Our target is a universal stress protein from a candidate division NC10 bacterium.

Target sequence: MQEVKRILVATDLSPASEPALRSAAALAIRMDAALLLLHVLPERELEELGRSHQPRHPVDLIYSDLEVSVREQYRRAVPDEVRRFLHTEVLVVPGVPAEEIGRTAALKGADLIVTGTHGRTGLRRVLMGSVAEQVLRSASCPVLTVRPLELREAA

Starting binder: MTEVERIVFTIREIAREAGLVVRLEPEDRNTLTLYLHEPDDPGGTPIATLRLRFDGDAREVMAAVLR

Predicted structure:
């Protein structure tokens, strides 16, 4: 097994992803690893945005806006005193989230994947959302899943 | 120390600092899963789950980190 030098953390930009961002940053510090922040834009959303033909807002600007959103969430979730010691990269890709998380991890040489157990539309009665479950089952590197705190209190 | 053992050790340190309990499960020979629980809910849903697949023996890793 290779040394852990690159950690991929996936975010769907909802508050449910913030504990995963914090955990990934904490691990990156301890393992002296770079952090890759990944957002997957689901194909349905990309198709809807593509149909919204606004001449002032081409598809390339959609990706740029999403990258800004990822950076803003990261800044909110992870203190500056931690962030200043991390090499970070942001990536937004289109696709099916679970598939693209695994594919991007392989392409970018991630040694560890971090993701939340629930996403934007996750049901509170479900122990683990379908994206996290599929990533755990199919990934070729270690996977850490992290629960959002608000779902813990709902029992 | 192998990298698998280093990952497991690091997660156990983080859990201890957070007041969490760690359960190690050798799912099969090449798969070790760590479940992180609150101390008062060890039978409940884990706070976090780490799944490791590696070329080695999960029980040997478990023995090495639990010594």
């Amino acid at each position: 097994m290779q040394e852990v030098k690159r950690i991929l953390v996936a975010t769907d930009l909802s508050p449910a992803s913030e504990p995963a961002l914090r955990s990934a940053a904490a691990l990156a510090i301890r393992m002296d690893a770079a952090l890759l922040l990944l957002h997957v834009l689901p194909e349905r959303e990309l198709e809807e945005l593509g149909r919204s033909h606004q001449p002032r807002h081409p598809v390339d600007l959609i990706y740029s806006d999403l990258e800004v959103s990822v950076r803003e969430q990261y800044r909110r979730a992870v203190p500056d005193e931690v962030r200043r010691f991390l090499h970070t990269e942001v990536l937004v890709v289109p696709g099916v989230p679970a598939e693209e998380i695994g594919r991007t991890a392989a392409l970018k040489g991630a040694d560890l994947i971090v993701t939340g157990t629930h996403g934007r539309t996750g049901l509170r009665r479900v122990l683990m959302g379908s994206v996290a479950e599929q990533v755990l089952r199919s990934a070729s590197c270690p996977v850490l899943t992290v629960r959002p705190l608000e779902l813990r209190e709902a029992a | 120390m192998t990298e698998v053992e280093r990952i497991v050790f690091t997660i156990r340190e983080i859990a201890r600092e957070a007041g969490l309990v760690v359960r190690l499960e050798p799912e099969d020979r090449n798969t070790l899963t760590l479940y992180l629980h609150e101390p008062d809910d060890p039978g409940g849903t884990p706070i976090a789950t780490l799944r490791l697949r590696f070329d080695g023996d999960a029980r040997e890793v478990m023995a090495a980190v639990l010594r």

Every structure and binding outcome here is computed rather than measured.

With L50->I/L52->F, the binder is predicted to bind the target far less avidly than the starting design, our current lead. These leucines, on the binder's third strand, rest against target L144 and P142. The replacements are still hydrophobic, yet the model cannot place the variant reliably, so shape may matter as well as greasiness.

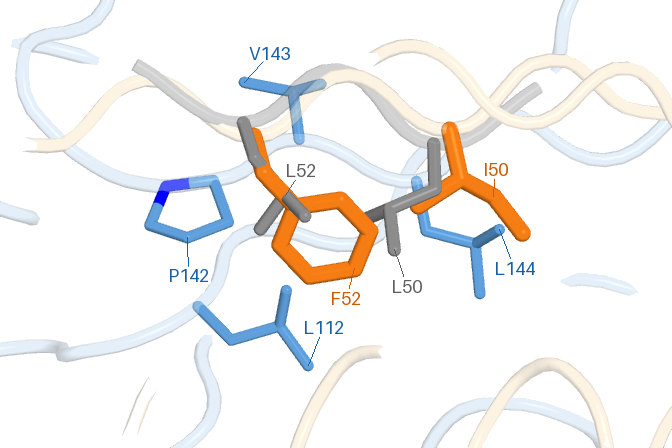
L50->I/L52->F laid onto the lead's pose near target P142 and L144, with old side chains gray, new ones orange and target residues blue. These views use one predicted model apiece and draw its polar contacts as dashes; the discussion ignores those that don't recur across predictions.

With E3->P/I7->F/L50->F, the binder is predicted to hold the target much less firmly. In its first helix, proline loses E3's hydrogen bond to the backbone of target V4. The phenylalanines reach target M1 and L27, but the pose moves, and binder T10 and I14 lose target R30 and L27 respectively. Perhaps the rings pry the helix away.

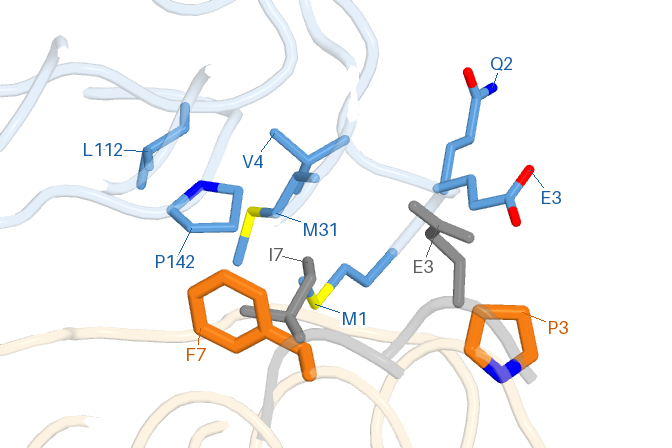
I7->F and E3->P, with target M1 through V4 and M31.

Under T10->D/T45->W, predicted binding is far worse. The loop tryptophan keeps threonine's contacts with target L127 and R147 and adds R125 and V126. Meanwhile, helix position 10 trades target R30 for M31 as the binder shifts. The added contacts evidently do not guarantee a better fit.

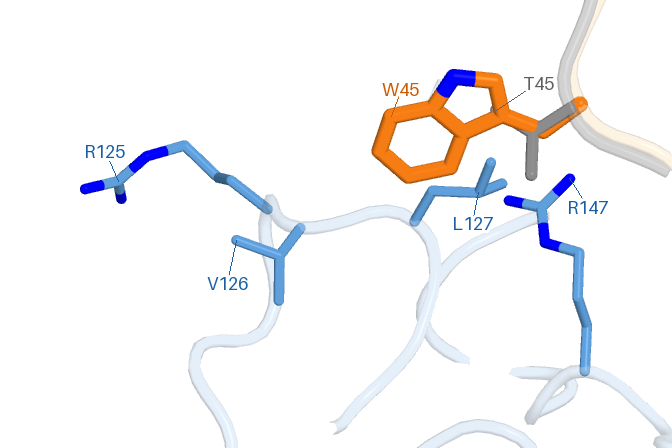
T45->W beside target R125, V126, L127 and R147.

For E17->W/L50->A, the computed effect on binding is strongly unfavorable. Tryptophan cannot make E17's salt bridge to target R30, and alanine offers little to cover target L144. No dependable pose emerges, and we cannot separate the two mutations.

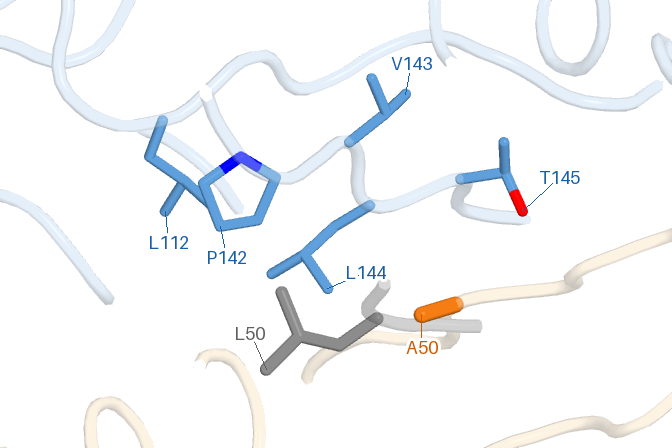
L50->A near target P142 through T145.

With I11->E/E17->I, the binder is expected to bind far less avidly. Again the bridge to target R30 is removed, and a charge replaces the helix isoleucine touching target L27. Burying a carboxylate there would plausibly be costly, though the resulting pose is too uncertain to tell.

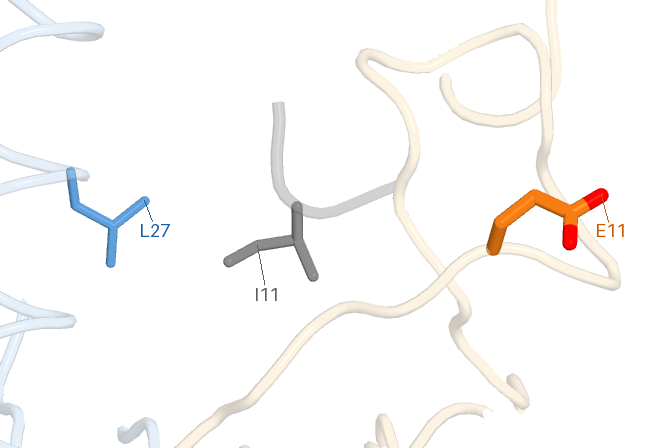
I11->E laid onto the lead's pose beside target L27.

With V4->G/I7->S/A48->F, the modelled hold is much weaker, and the binder finds no convincing position. Binder V4 touches target M1, and I7 touches target V4 and M31. Shrinking both strips hydrophobic surface from the helix, while a ring at strand position 48 may crowd target V146.

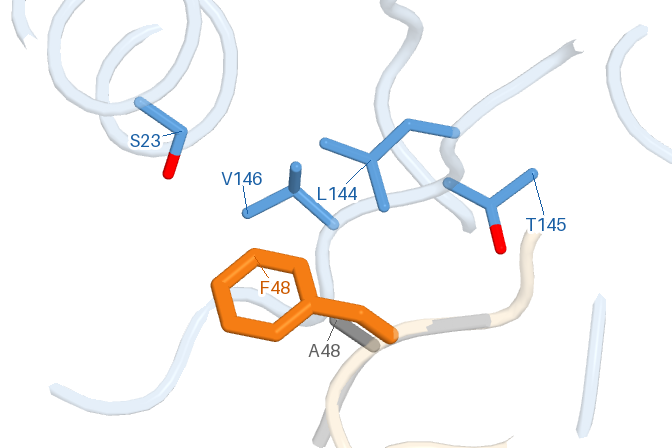
A48->F near target S23, L144, T145 and V146.

Under E3->R/I7->E/I14->Y, predicted binding is far worse. Arginine makes a salt bridge to target D111, and tyrosine adds target A26 to I14's contacts with L27 and R30. But the pose shifts, and glutamate sits against the nonpolar target V4 and P142, a mismatch that may outweigh those gains.

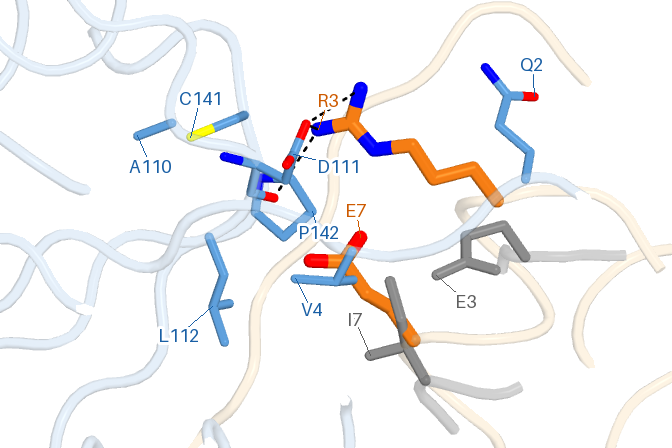
E3->R and I7->E near target V4, D111 and P142.

The computed effect of E17->M/P46->H/L50->S is strongly unfavorable. Loop residue P46 only grazes target R147, so I would look first to the lost charge opposite target R30 and the lost leucine against target L144. Without a trustworthy pose, that remains a guess.

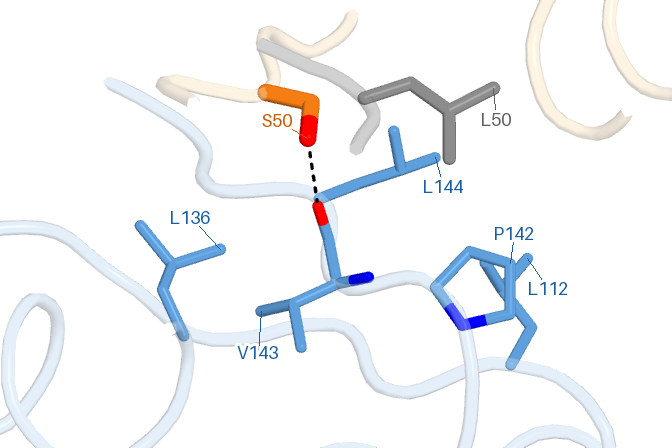
L50->S near target P142, V143 and L144.

With V4->F/R6->I/T49->Y, the binder is predicted to bind much less avidly. Binder position 4 moves from target M1 to P142, and isoleucine gives up R6's hydrogen bond to the backbone of target M31. Position 49 switches its backbone partner from target T145 to R147, suggesting that the strand slips, here without benefit.

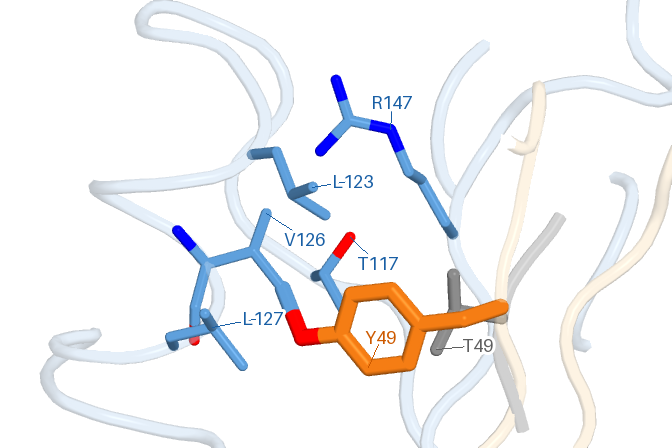
T49->Y near target L127 and R147, with the old binder laid onto the new pose.

With T45->N/R51->K/L52->E, the predicted hold is far weaker, and the placement is unreliable. In the lead, T45 touches target L127 and R147, and R51 pairs with target V143 through its backbone, as lysine also could. Swapping the leucine against target P142 for an acid seems the harsher change.

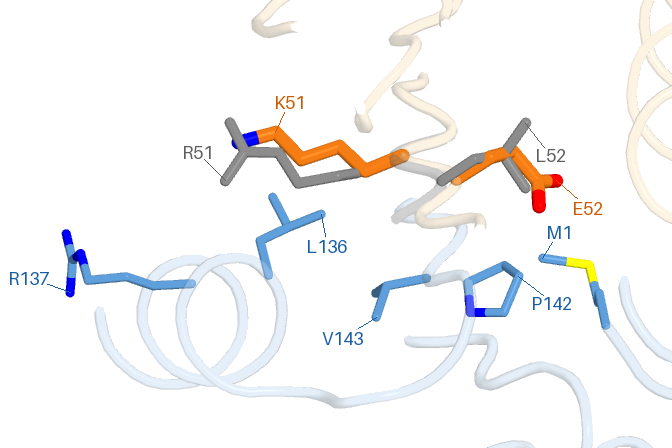
R51->K/L52->E laid onto the lead's pose near target P142 and V143.

Under R6->K/E38->D, predicted binding is worse. Both mutations keep their charge but shorten the reach. Lysine touches target M1 instead of hydrogen bonding to the M31 backbone, and the loop aspartate loses E38's salt bridge to target R152. New hydrogen bonds from binder T49 and R53 apparently do not compensate.

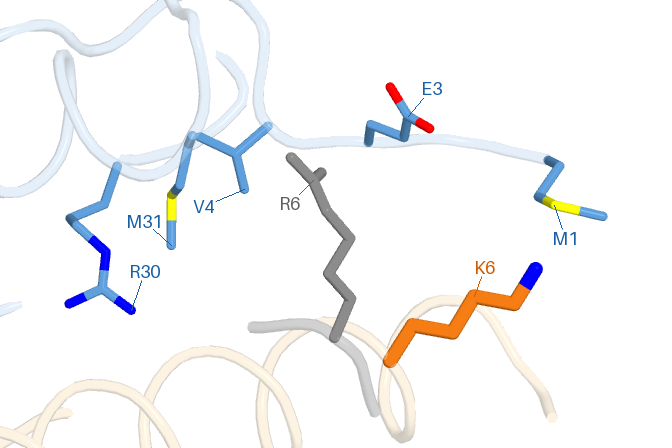
R6->K near target M1, R30 and M31.

For E17->Y/P46->S/F54->L, the computed effect is roughly nil, so the current lead stays. Tyrosine exchanges the bridge to target R30 for contact with target A154, while the two loop positions have little contact before or after. That bridge, then, looks dispensable, at least in this combination.

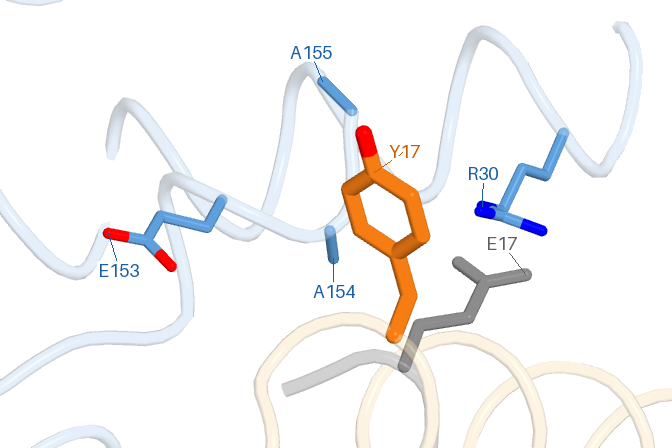
E17->Y with target R30, E153, A154 and A155.

With Y35->R/A48->S/L50->E, the binder is predicted to bind more avidly, and this design becomes the current lead. Position 35, on the second strand, makes no lasting target contact either way. Position 50 leaves target L144 for V146, formerly the partner of A48, while S48 brushes target R147 through L149. The third strand seems to slide by two residues, perhaps sparing glutamate burial against L144. No mutation is tested alone, so the credit is shared.

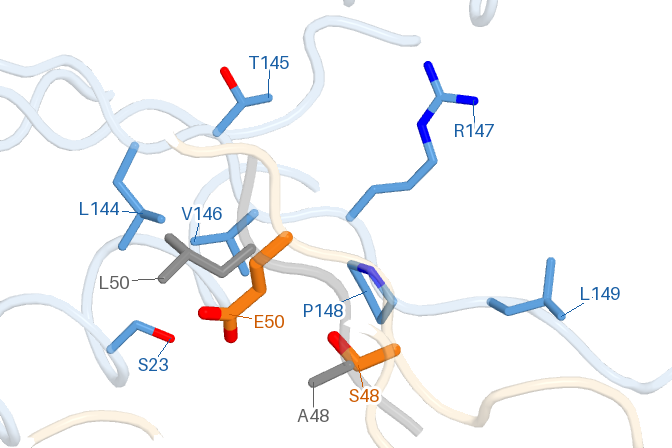
L50->E and A48->S along target L144 through L149, with the old binder laid onto the new pose.

With E17->D/R23->L added to this new lead, the binder is predicted to hold on about as firmly, and neither mutation is kept. The shorter acid still bridges to target R30, and position 23, on the first strand, stays clear of the target.

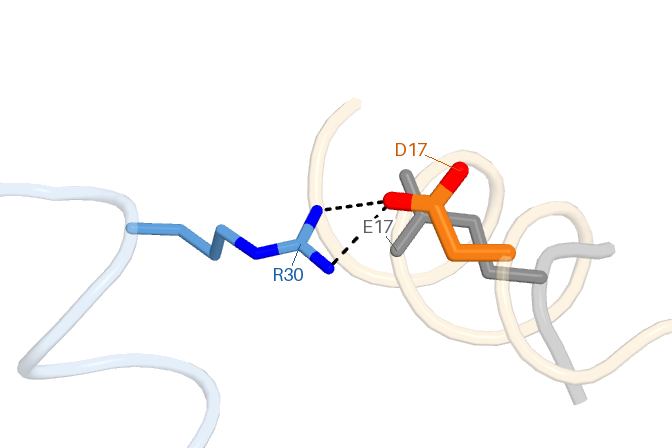
E17->D opposite target R30.

Under R53->Y/F54->I, predicted binding is far worse. In the current lead, R53 forms a salt bridge with target E133, leans on L136 and pairs with the V143 backbone, while F54 rests on target P142. Losing the charge or reshaping that contact could unsettle the strand's end, but the model offers no clear pose to check.

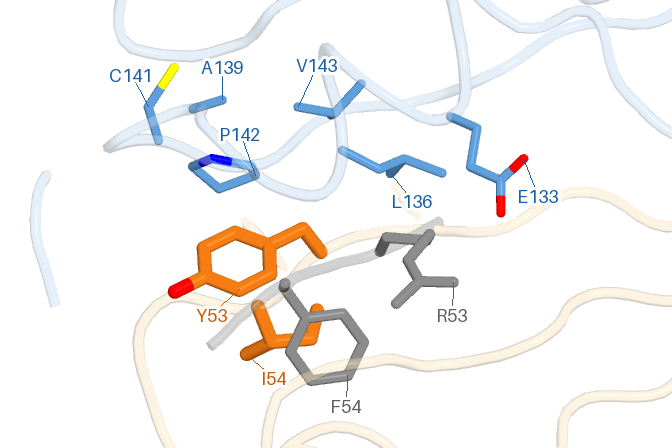
R53->Y/F54->I near target E133, L136, P142 and V143.

The computed effect of E3->K/R53->H is favorable, and both mutations carry forward into a new lead. Binder E3 sits near the like-charged target D111. Lysine turns that repulsion into a salt bridge, touches target P142 and hydrogen bonds through the backbone to target Q2. Histidine keeps the contacts with target L136 and V143 but drops E133, so that bridge appears optional. The charge reversal is the likelier help, though it is not isolated.

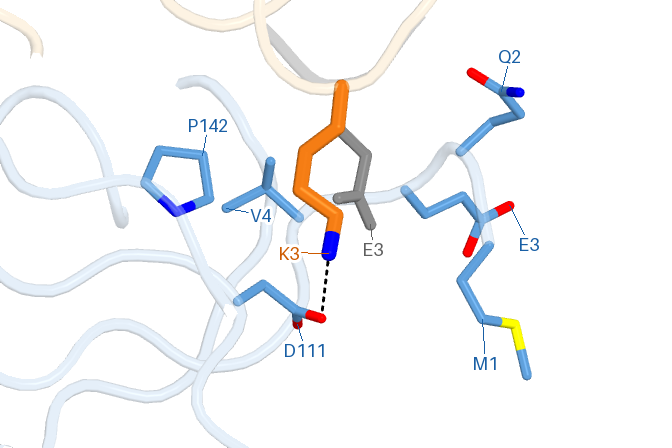
E3->K near target Q2, V4, D111 and P142.

With T10->V/R51->Q, the binder is expected to bind much as before, and the current lead stands. Valine, similar in shape to threonine, meets the same target L27, R30 and M31. Glutamine keeps the pairing with target T145, as expected for a backbone interaction.

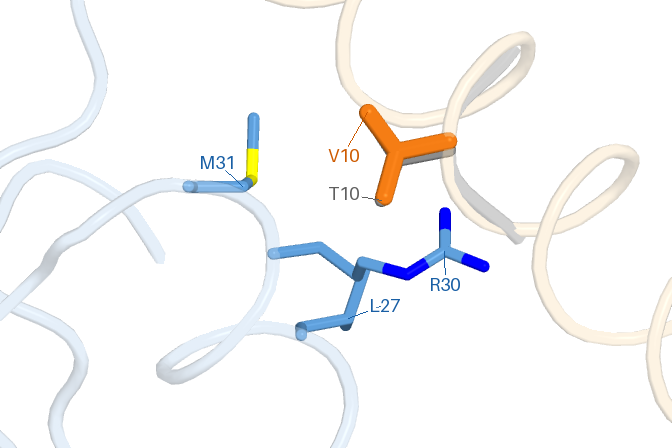
T10->V beside target L27, R30 and M31.

With K3->Y/E13->I/E17->Y, the predicted hold is much weaker, and no reliable pose remains. The helix loses the charges that bridge to target D111 and R30, along with E13, which only skims R30. Since tyrosine at 17 is tolerated in an earlier design, I suspect the loss of K3, though the lead has changed since then.

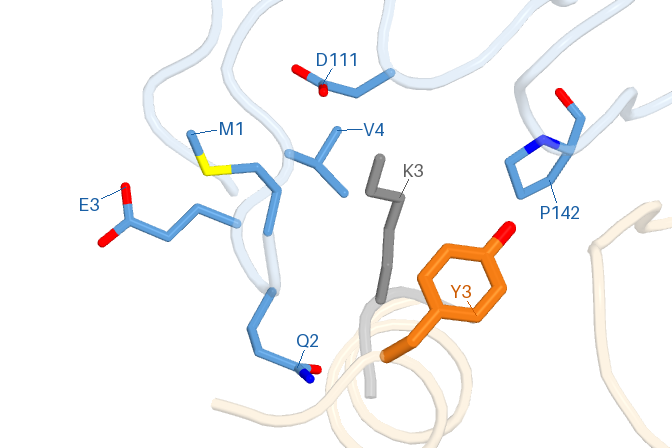
K3->Y laid onto the lead's pose near target Q2, V4, D111 and P142.

The best design overall carries E3->K/Y35->R/A48->S/L50->E/R53->H. It is predicted to bind far better than the start, with a confidently modelled interface.

Final binder: MTKVERIVFTIREIAREAGLVVRLEPEDRNTLTLRLHEPDDPGGTPISTERLHFDGDAREVMAAVLR

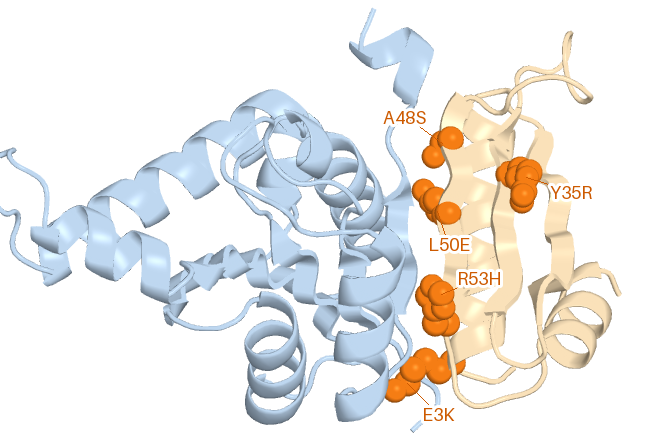
The final complex, with the target pale blue, the binder pale orange and side chains that differ from the start as orange spheres.

So what does this target want? The predictions favor a strand that pairs with its own, with binder positions 49, 51 and 53 meeting the backbone of target R147, T145 and V143. Along that strand, binder L52 and F54 cover target L144 and P142, I47 meets L149, and H53 rests on L136. Binder E50 lies against target V146 and hydrogen bonds to S23.

Alongside, they favor a helix with aliphatic residues at 4, 7, 11 and 14, covering target V4, L27, L112, P142 and L144, and threonine or valine at 10. Lysine at binder position 3 complements target D111, and R6 hydrogen bonds to the target's backbone. Either acid at 17 suits target R30, although that pairing seems less essential.

What to avoid is less certain, because the mutations come in groups. Still, the predictions argue against acids at binder positions 7, 11 and 52, against bulky rings at 3, 4, 7 and 14, and against trading a snug fit for extra contacts.